# Designing a minibinder against a serralysin-like C-terminal domain

A lone tryptophan stands out at the site studied here, on a strand that also carries lysine, tyrosine, arginine and valine. The target was a bacterial serralysin-like metalloprotease C-terminal domain-containing protein, and the binder was a 77-residue miniprotein. Nothing here was measured: every structure and outcome was predicted.

Target sequence: MAGDDVIATGEGKYRVWGGEDNDTFKTLDGGKGFMKIMDFEAGDSITFCGCASTRIEQRGKNAWIVKNDDVKAVVKGVTAADLQIDFDQAIITMVADPLA

Starting binder sequence: SFEILAKKIADIVKNMSILSIVDIQYGDIIFEWIKDENGNPVLLKATTIDGDILFSSTDAEAAAKAKKKHRIIIEDD

Modelled complex:
């Protein structure tokens, strides 16, 4: 699929829009900062370390992806319950399909 | 200056894994980028948030229309 990209910003705080195609947002493991994903959609993926301490918290309107007390990413306007963690593949996706 | 900011942003674009076109906003300026065939960042366009065009590469713009856009705002300046 043309336009399917991996977006990795490195250290720092960023607001990121992936656009219409299916994109992968790569979180930083360690270091300072995180990305705020502004337009996360079904079909997009967030990659992380796969660490079992990773969880998704609802904070206001946004889903926060945290490892212990370290913020890995913020997903704007998404309910945390609509996201799912696949620890084997080390990805986070939308629960848009009741069965895979 | 615009050019100093563009050089700083080019390092961010270089570190992205794969991209077609990315918009990166720094302050009131939006910088559109693509990577060439060697992976080097190439500035396509710089526009203010009010719509004023500061720089534009017409040939690269035409080639880029078939490609997906990403947008990034840098907040830790």
């Amino acid at each position: 699929m043309a336009g399917d990209d991996v977006i990795a910003t490195g250290e720092g705080k960023y607001r990121v829009w992936g656009g219409e195609d299916n994109d992968t947002f790569k979180t930083l493991d360690g270091g300072k900062g995180f990305m705020k994903i502004m337009d996360f959609e079904a079909g997009d993926s967030i990659t992380f370390c796969g660490c079992a301490s990773t969880r998704i918290e609802q904070r206001g309107k946004n889903a926060w992806i945290v490892k212990n007390d370290d913020v890995k990413a913020v997903v704007k306007g998404v309910t945390a319950a609509d996201l799912q963690i696949d620890f084997d593949q080390a990805i986070i996706t939308m629960v848009a399909d009741p069965l895979a | 200056s615009f050019e100093i900011l563009a050089k700083k942003i080019a390092d961010i674009v270089k570190n992205m894994s794969i991209l077609s076109i990315v918009d990166i906003q720094y302050g009131d300026i939006i910088f559109e980028w693509i990577k060439d065939e060697n992976g080097n960042p190439v500035l396509l366009k710089a526009t203010t948030i009010d719509g004023d065009i500061l720089f534009s590469s017409t040939d690269a713009e035409a080639a880029a229309k078939a490609k997906k856009k990403h947008r990034i705002i840098i907040e830790d300046d």

Each mutant was built on, and compared with, the incumbent, the best design so far. All changes were in the binder. The starting design could not be placed reliably on the target.

## Binder position 17 and the C-terminal strand

Predicted affinity after the loop change S17->G stood about level with that of the starting design, which remained the incumbent. The glycine formed a backbone hydrogen bond with target V6, a contact that requires no side chain and brought no clear gain.

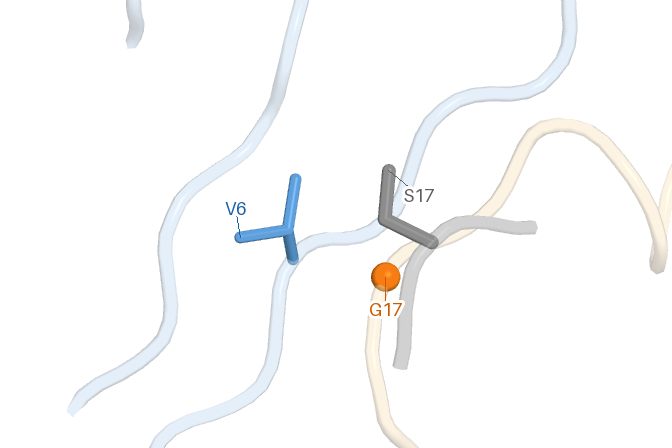
S17->G beside target V6, with the old side chain in gray, the new residue in orange and target residues in blue. Throughout, dashed lines are the polar contacts of just the one model drawn; the text follows the consensus of the predictions, so the two can differ.

The pair I72->T and I73->Y, in the C-terminal strand, seemed to hurt predicted binding and was dropped. One isoleucine became smaller and polar, the other aromatic. Neither parent nor mutant had a reliable placement, so contacts offered no explanation.

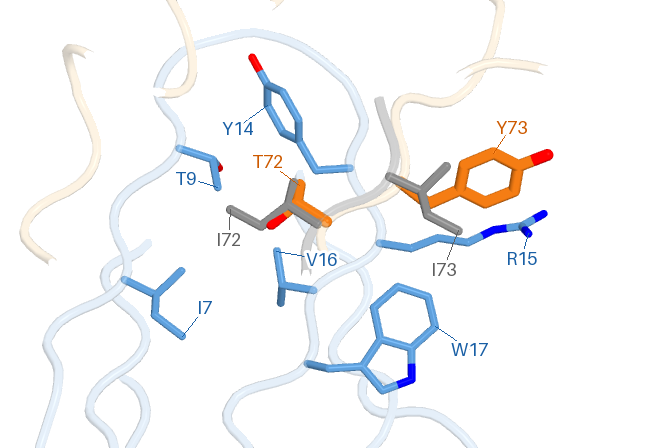
I72->T and I73->Y with target Y14, R15, V16 and W17.

The computed effect of I73->K on binding was roughly neutral, and the incumbent stayed. The lysine's backbone hydrogen-bonded to that of target R15, but its positive charge lay near the arginine's. Repulsion may have offset any benefit of the pairing.

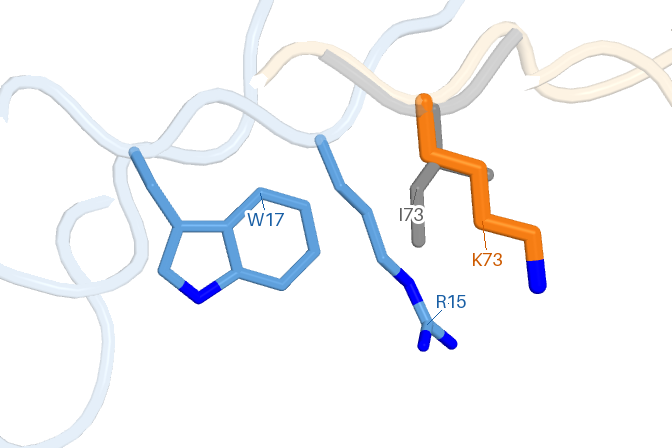
I73->K with target R15 and W17.

Modelled affinity after I74->Y and E75->Q fell below the incumbent's. These changes enlarged a strand residue and removed a charge from the following loop. The complex remained uncertain, leaving the cause unknown.

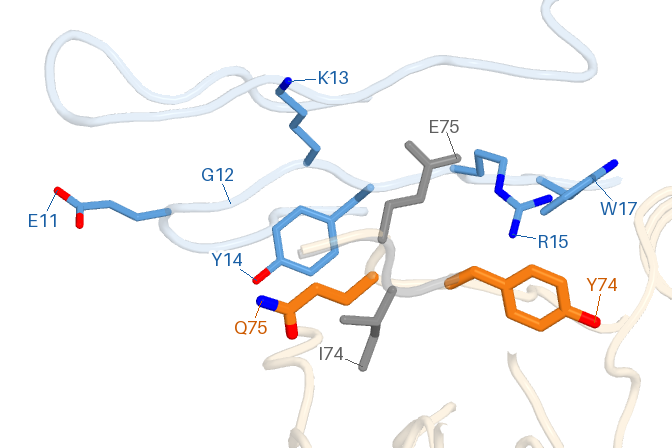
I74->Y and E75->Q with target K13, Y14 and R15.

E75->D seemed to help predicted binding greatly, and this mutant became the incumbent. The binder now had a defined position, with D75 hydrogen-bonded backbone to backbone with target K13, resting against that residue and forming a salt bridge with target R15. An acid suits these basic neighbours, but glutamate is acidic too, so the shorter side chain presumably fitted better.

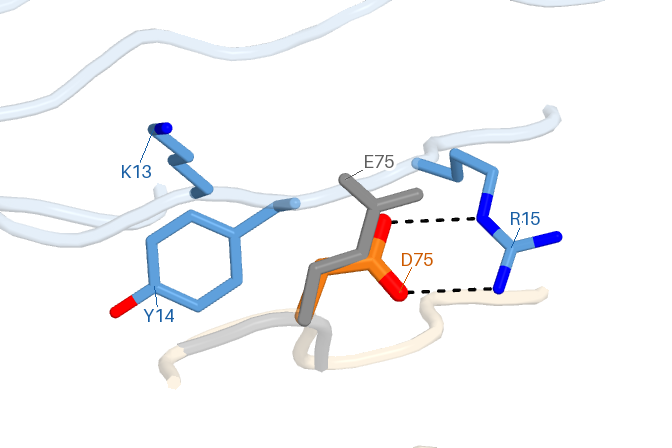
E75->D with target K13, Y14 and R15.

## The first helix, the segment after it and the strand pairing

The predicted effect of I12->P with D76->E was a large reduction in binding. In the incumbent, I12 of the first helix lay against target T9 and Y14, and loop residue D76 against target G12. The mutant had no dependable placement. Proline probably disturbed the helix, although it was not tested alone.

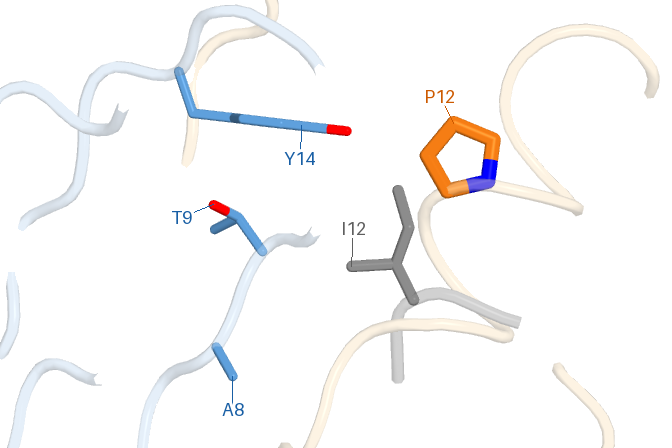
I12->P with target A8, T9 and Y14.

Computed affinity after S20->R stood far below the incumbent's. This serine, in the first strand, had hydrogen-bonded to target D5 through both backbone and side chain; with arginine, the complex became uncertain. Despite its complementary charge, arginine was probably too long to replace a short hydroxyl contact.

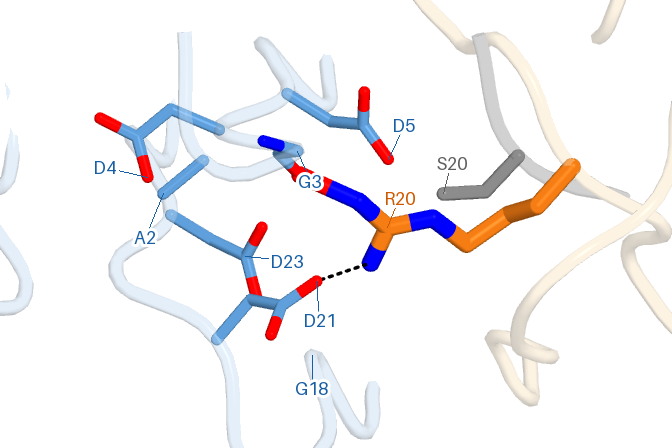
S20->R with target D4, D5, D21 and D23.

I18->G with D75->E appeared to hurt modelled binding. Loop residue I18 had touched target D5, whereas glycine made no lasting contact. Binder L19 and S20 also lost their backbone hydrogen bonds to D5, and binder M16 left target A8. E75 kept the aspartate's interactions and added packing against target R15. The visible losses thus clustered around position 18, but either change could have contributed.

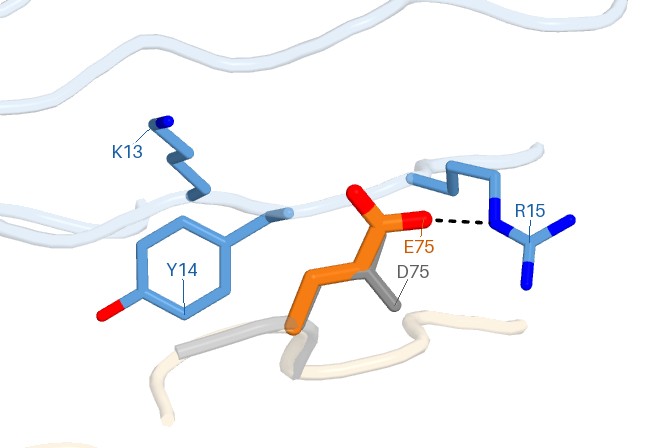
D75->E with target K13, Y14 and R15.

The expected effect of I73->L on binding was a steep reduction. I73 had paired its backbone with target R15 while its side chain lay against R15 and W17, and leucine left no reliable complex. Isoleucine branches at the beta carbon and favors strands, which may have mattered, although unbranched lysine had been about neutral in the poorly placed starting design.

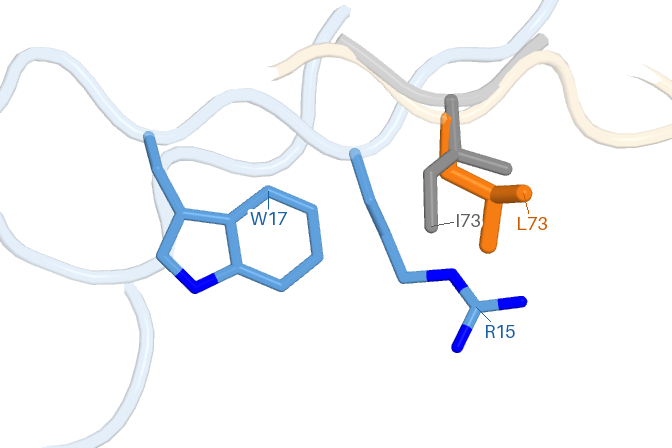
I73->L with target R15 and W17.

Predicted affinity after L19->R and I72->F lay far below the incumbent's, and the binder's position became uncertain. L19 had offered a backbone hydrogen bond to target D5, while I72 had nestled against target T9, Y14 and V16. Phenylalanine may have crowded this largely nonpolar patch, but the arginine could also have been responsible.

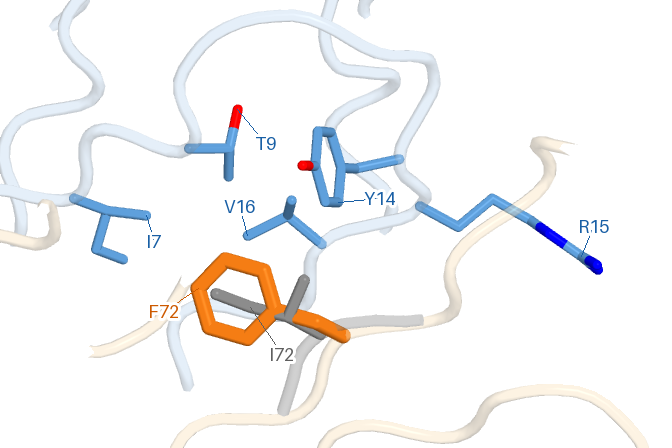
I72->F with target T9, Y14 and V16.

M16->Y with K69->Y seemed to hurt computed binding severely. Loop residue M16 had rested on target A8, and strand residue K69 had only grazed target G18. With rigid rings replacing both flexible side chains, no convincing complex emerged, and neither change could be singled out.

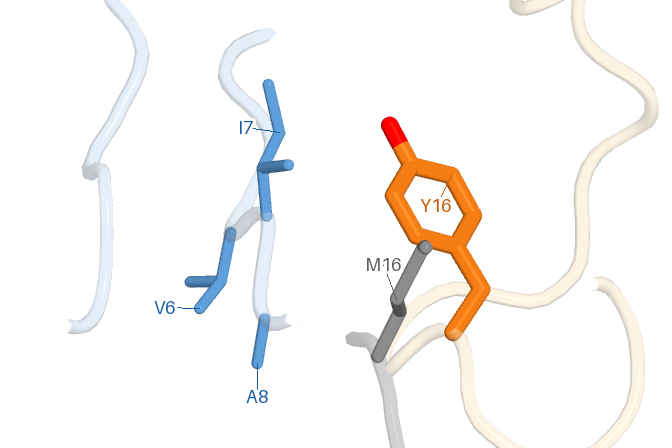
M16->Y with target V6, I7 and A8.

The modelled effect of R71->Q on binding was a reduction. Glutamine preserved both the backbone pairing with target W17 and the contact with its side chain, and binder K68 and H70 even gained contacts around target G18 and G19. These contacts did not explain the decline. Arginine may simply suit the electron-rich tryptophan ring better.

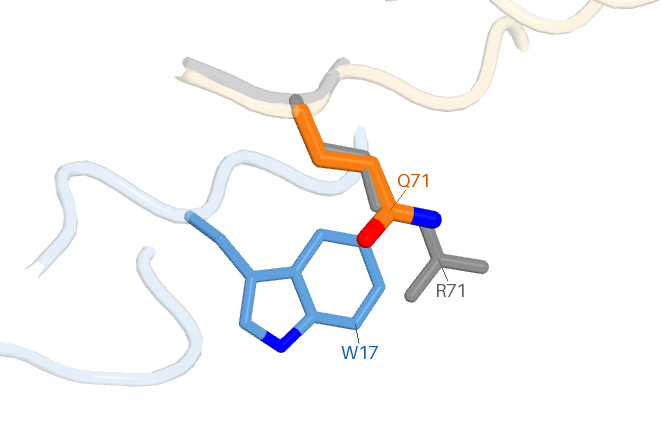
R71->Q beside target W17.

## The binder's body and the margins of the interface

Predicted affinity after Y26->H and D52->K stood above the incumbent's, and both changes were carried forward. Neither position, in the first strand and a loop respectively, held a steady target contact before or after. Elsewhere, binder N15 met target A8, binder S17 moved its backbone hydrogen bond from target V6 to D5, and binder K68 bonded to the backbone of target G3. Binder I12 and M16 lost contact with target Y14 and A8, respectively. The benefit was presumably indirect, perhaps through the fold or through less negative charge against an acidic target.

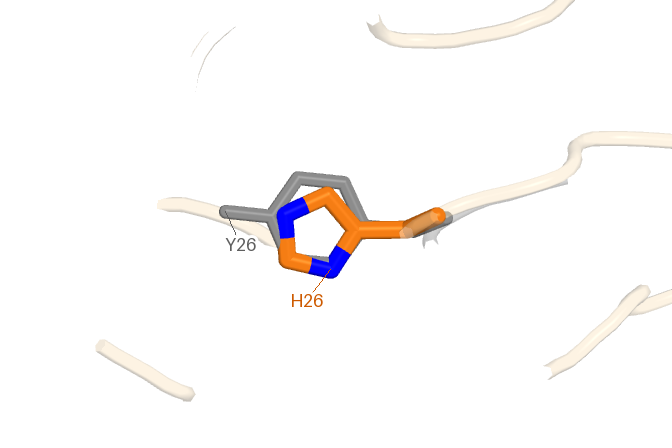
Y26->H, with no target residue near enough to be drawn.

N15->D with I53->V seemed to hurt predicted binding badly. N15, in the first helix, had lain against target A8, which aspartate hardly reached; loop position 53 had no steady contact in either form. The new bonds from binder S17 and K68 disappeared, although S17 returned to target V6 and binder I18 touched target D5. A charge may have been unwelcome beside the nonpolar alanine, but it was not tested separately.

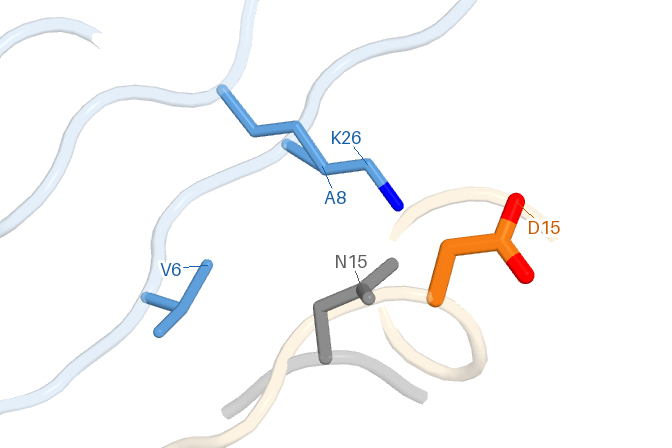
N15->D with target V6, A8 and K26.

The computed effect of K8->E with I74->V was a large reduction in binding, with no reliable placement remaining. K8, in the first helix, had hydrogen-bonded to the backbone of target E11, and I74 had leaned on target Y14. Glutamate cannot donate that bond and could repel E11, while valine offers the ring less surface. Either might account for the loss.

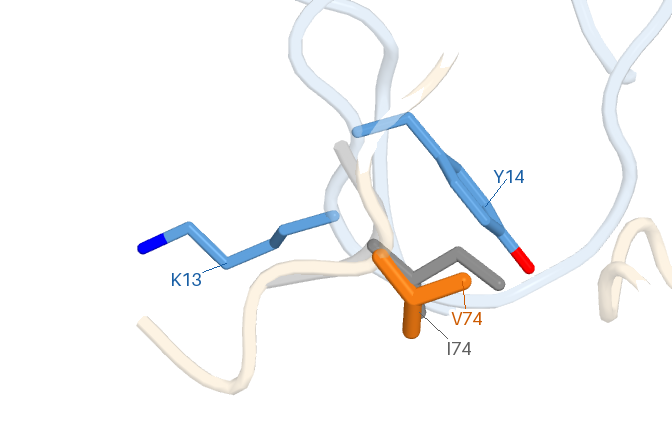
I74->V with target K13 and Y14.

Modelled affinity after I74->L and D75->E stood far below the incumbent's. Leucine still touched target Y14, and glutamate kept the K13 backbone bond and R15 salt bridge. Yet the binder shifted: its K68 gained a salt bridge with target D21 but lost target G3, and the contacts of binder N15 with A8 and S17 with D5 vanished. Side-chain shape at this end may have set the seating of the whole binder.

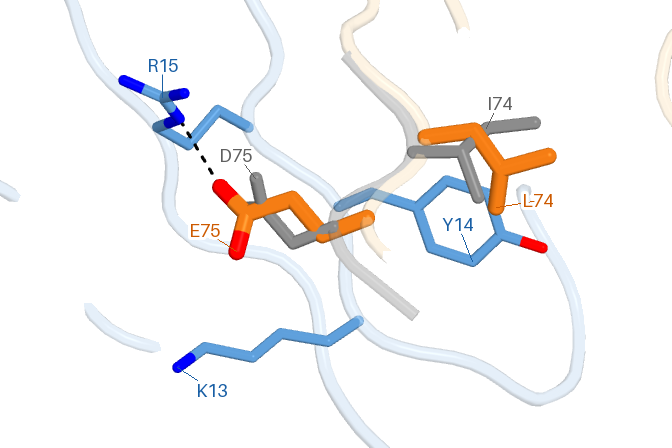
I74->L and D75->E with target K13, Y14 and R15.

M16->R appeared to hurt predicted binding greatly. The methionine had by then only brushed target D5 and V6, yet arginine left the complex uncertain. Such slight contacts explained little. As tyrosine had also fared poorly here, albeit with another change, methionine may have helped shape the binder's loop.

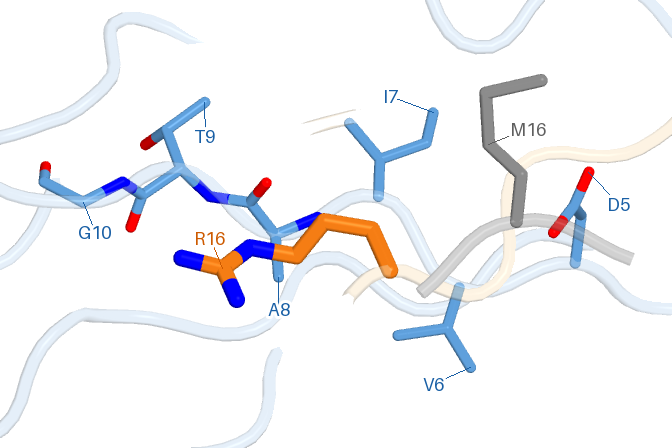
M16->R, overlaid on the earlier design's pose, with target D5, V6, I7 and A8.

The predicted effect of L19->G with E61->G on binding was an improvement, and both changes were retained. Neither position 19 in the first strand nor position 61 in the second helix had steady target contacts in this parent or its mutant. The gain was therefore unexplained by their contacts and could not be assigned to either glycine.

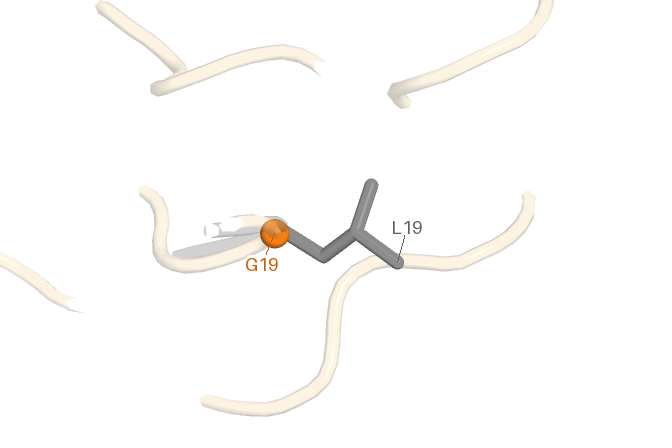
L19->G, with no target residue within drawing range.

## The interface as a whole

That mutant was the best design overall, with a confidently modelled interface and far better predicted binding than the start. It carried L19->G, Y26->H, D52->K, E61->G and E75->D.

Final binder sequence: SFEILAKKIADIVKNMSIGSIVDIQHGDIIFEWIKDENGNPVLLKATTIDGKILFSSTDAGAAAKAKKKHRIIIDDD

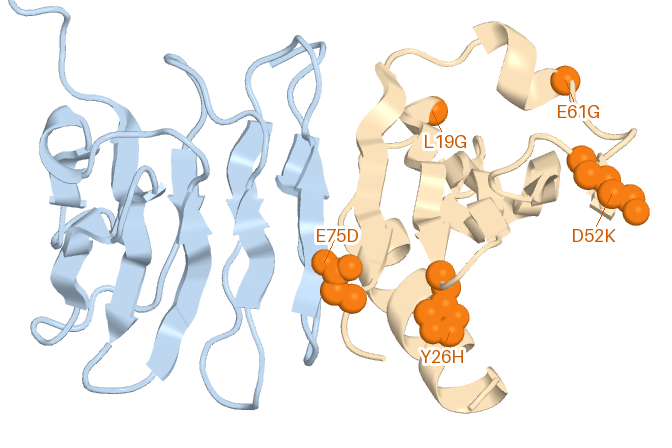
The final complex, with the target in pale blue, the binder in pale orange and side chains that differ from the start as orange spheres.

The predictions favored a binder strand running antiparallel to target K13 through W17, paired through the backbones of binder R71, I73 and D75. They favored arginine at 71 against W17, isoleucine at 73 against R15 and W17, and a short acid at 75 beside R15. Isoleucines at 72 and 74 covered target Y14, with I72 also reaching V16, although these two were varied only alongside other changes.

Around target D5, the preferred model placed polar side chains: binder S17, S20 and H70 all hydrogen-bonded to it, while binder K68 formed a salt bridge with target D23. From the first helix, K8 donated hydrogen bonds to target Y14 and the E11 backbone, I12 covered target T9, and neutral N15 lay on target V6 and A8.

The predictions argued against arginine at binder positions 16 and 20, glutamine at 71, leucine at 73 and glutamate at 75, and less directly against proline in the first helix, acids at 8 and 15, and aromatic residues in the pairing strand. Overall, they favored closely fitting side chains along a paired backbone, where even a conservative change could be costly.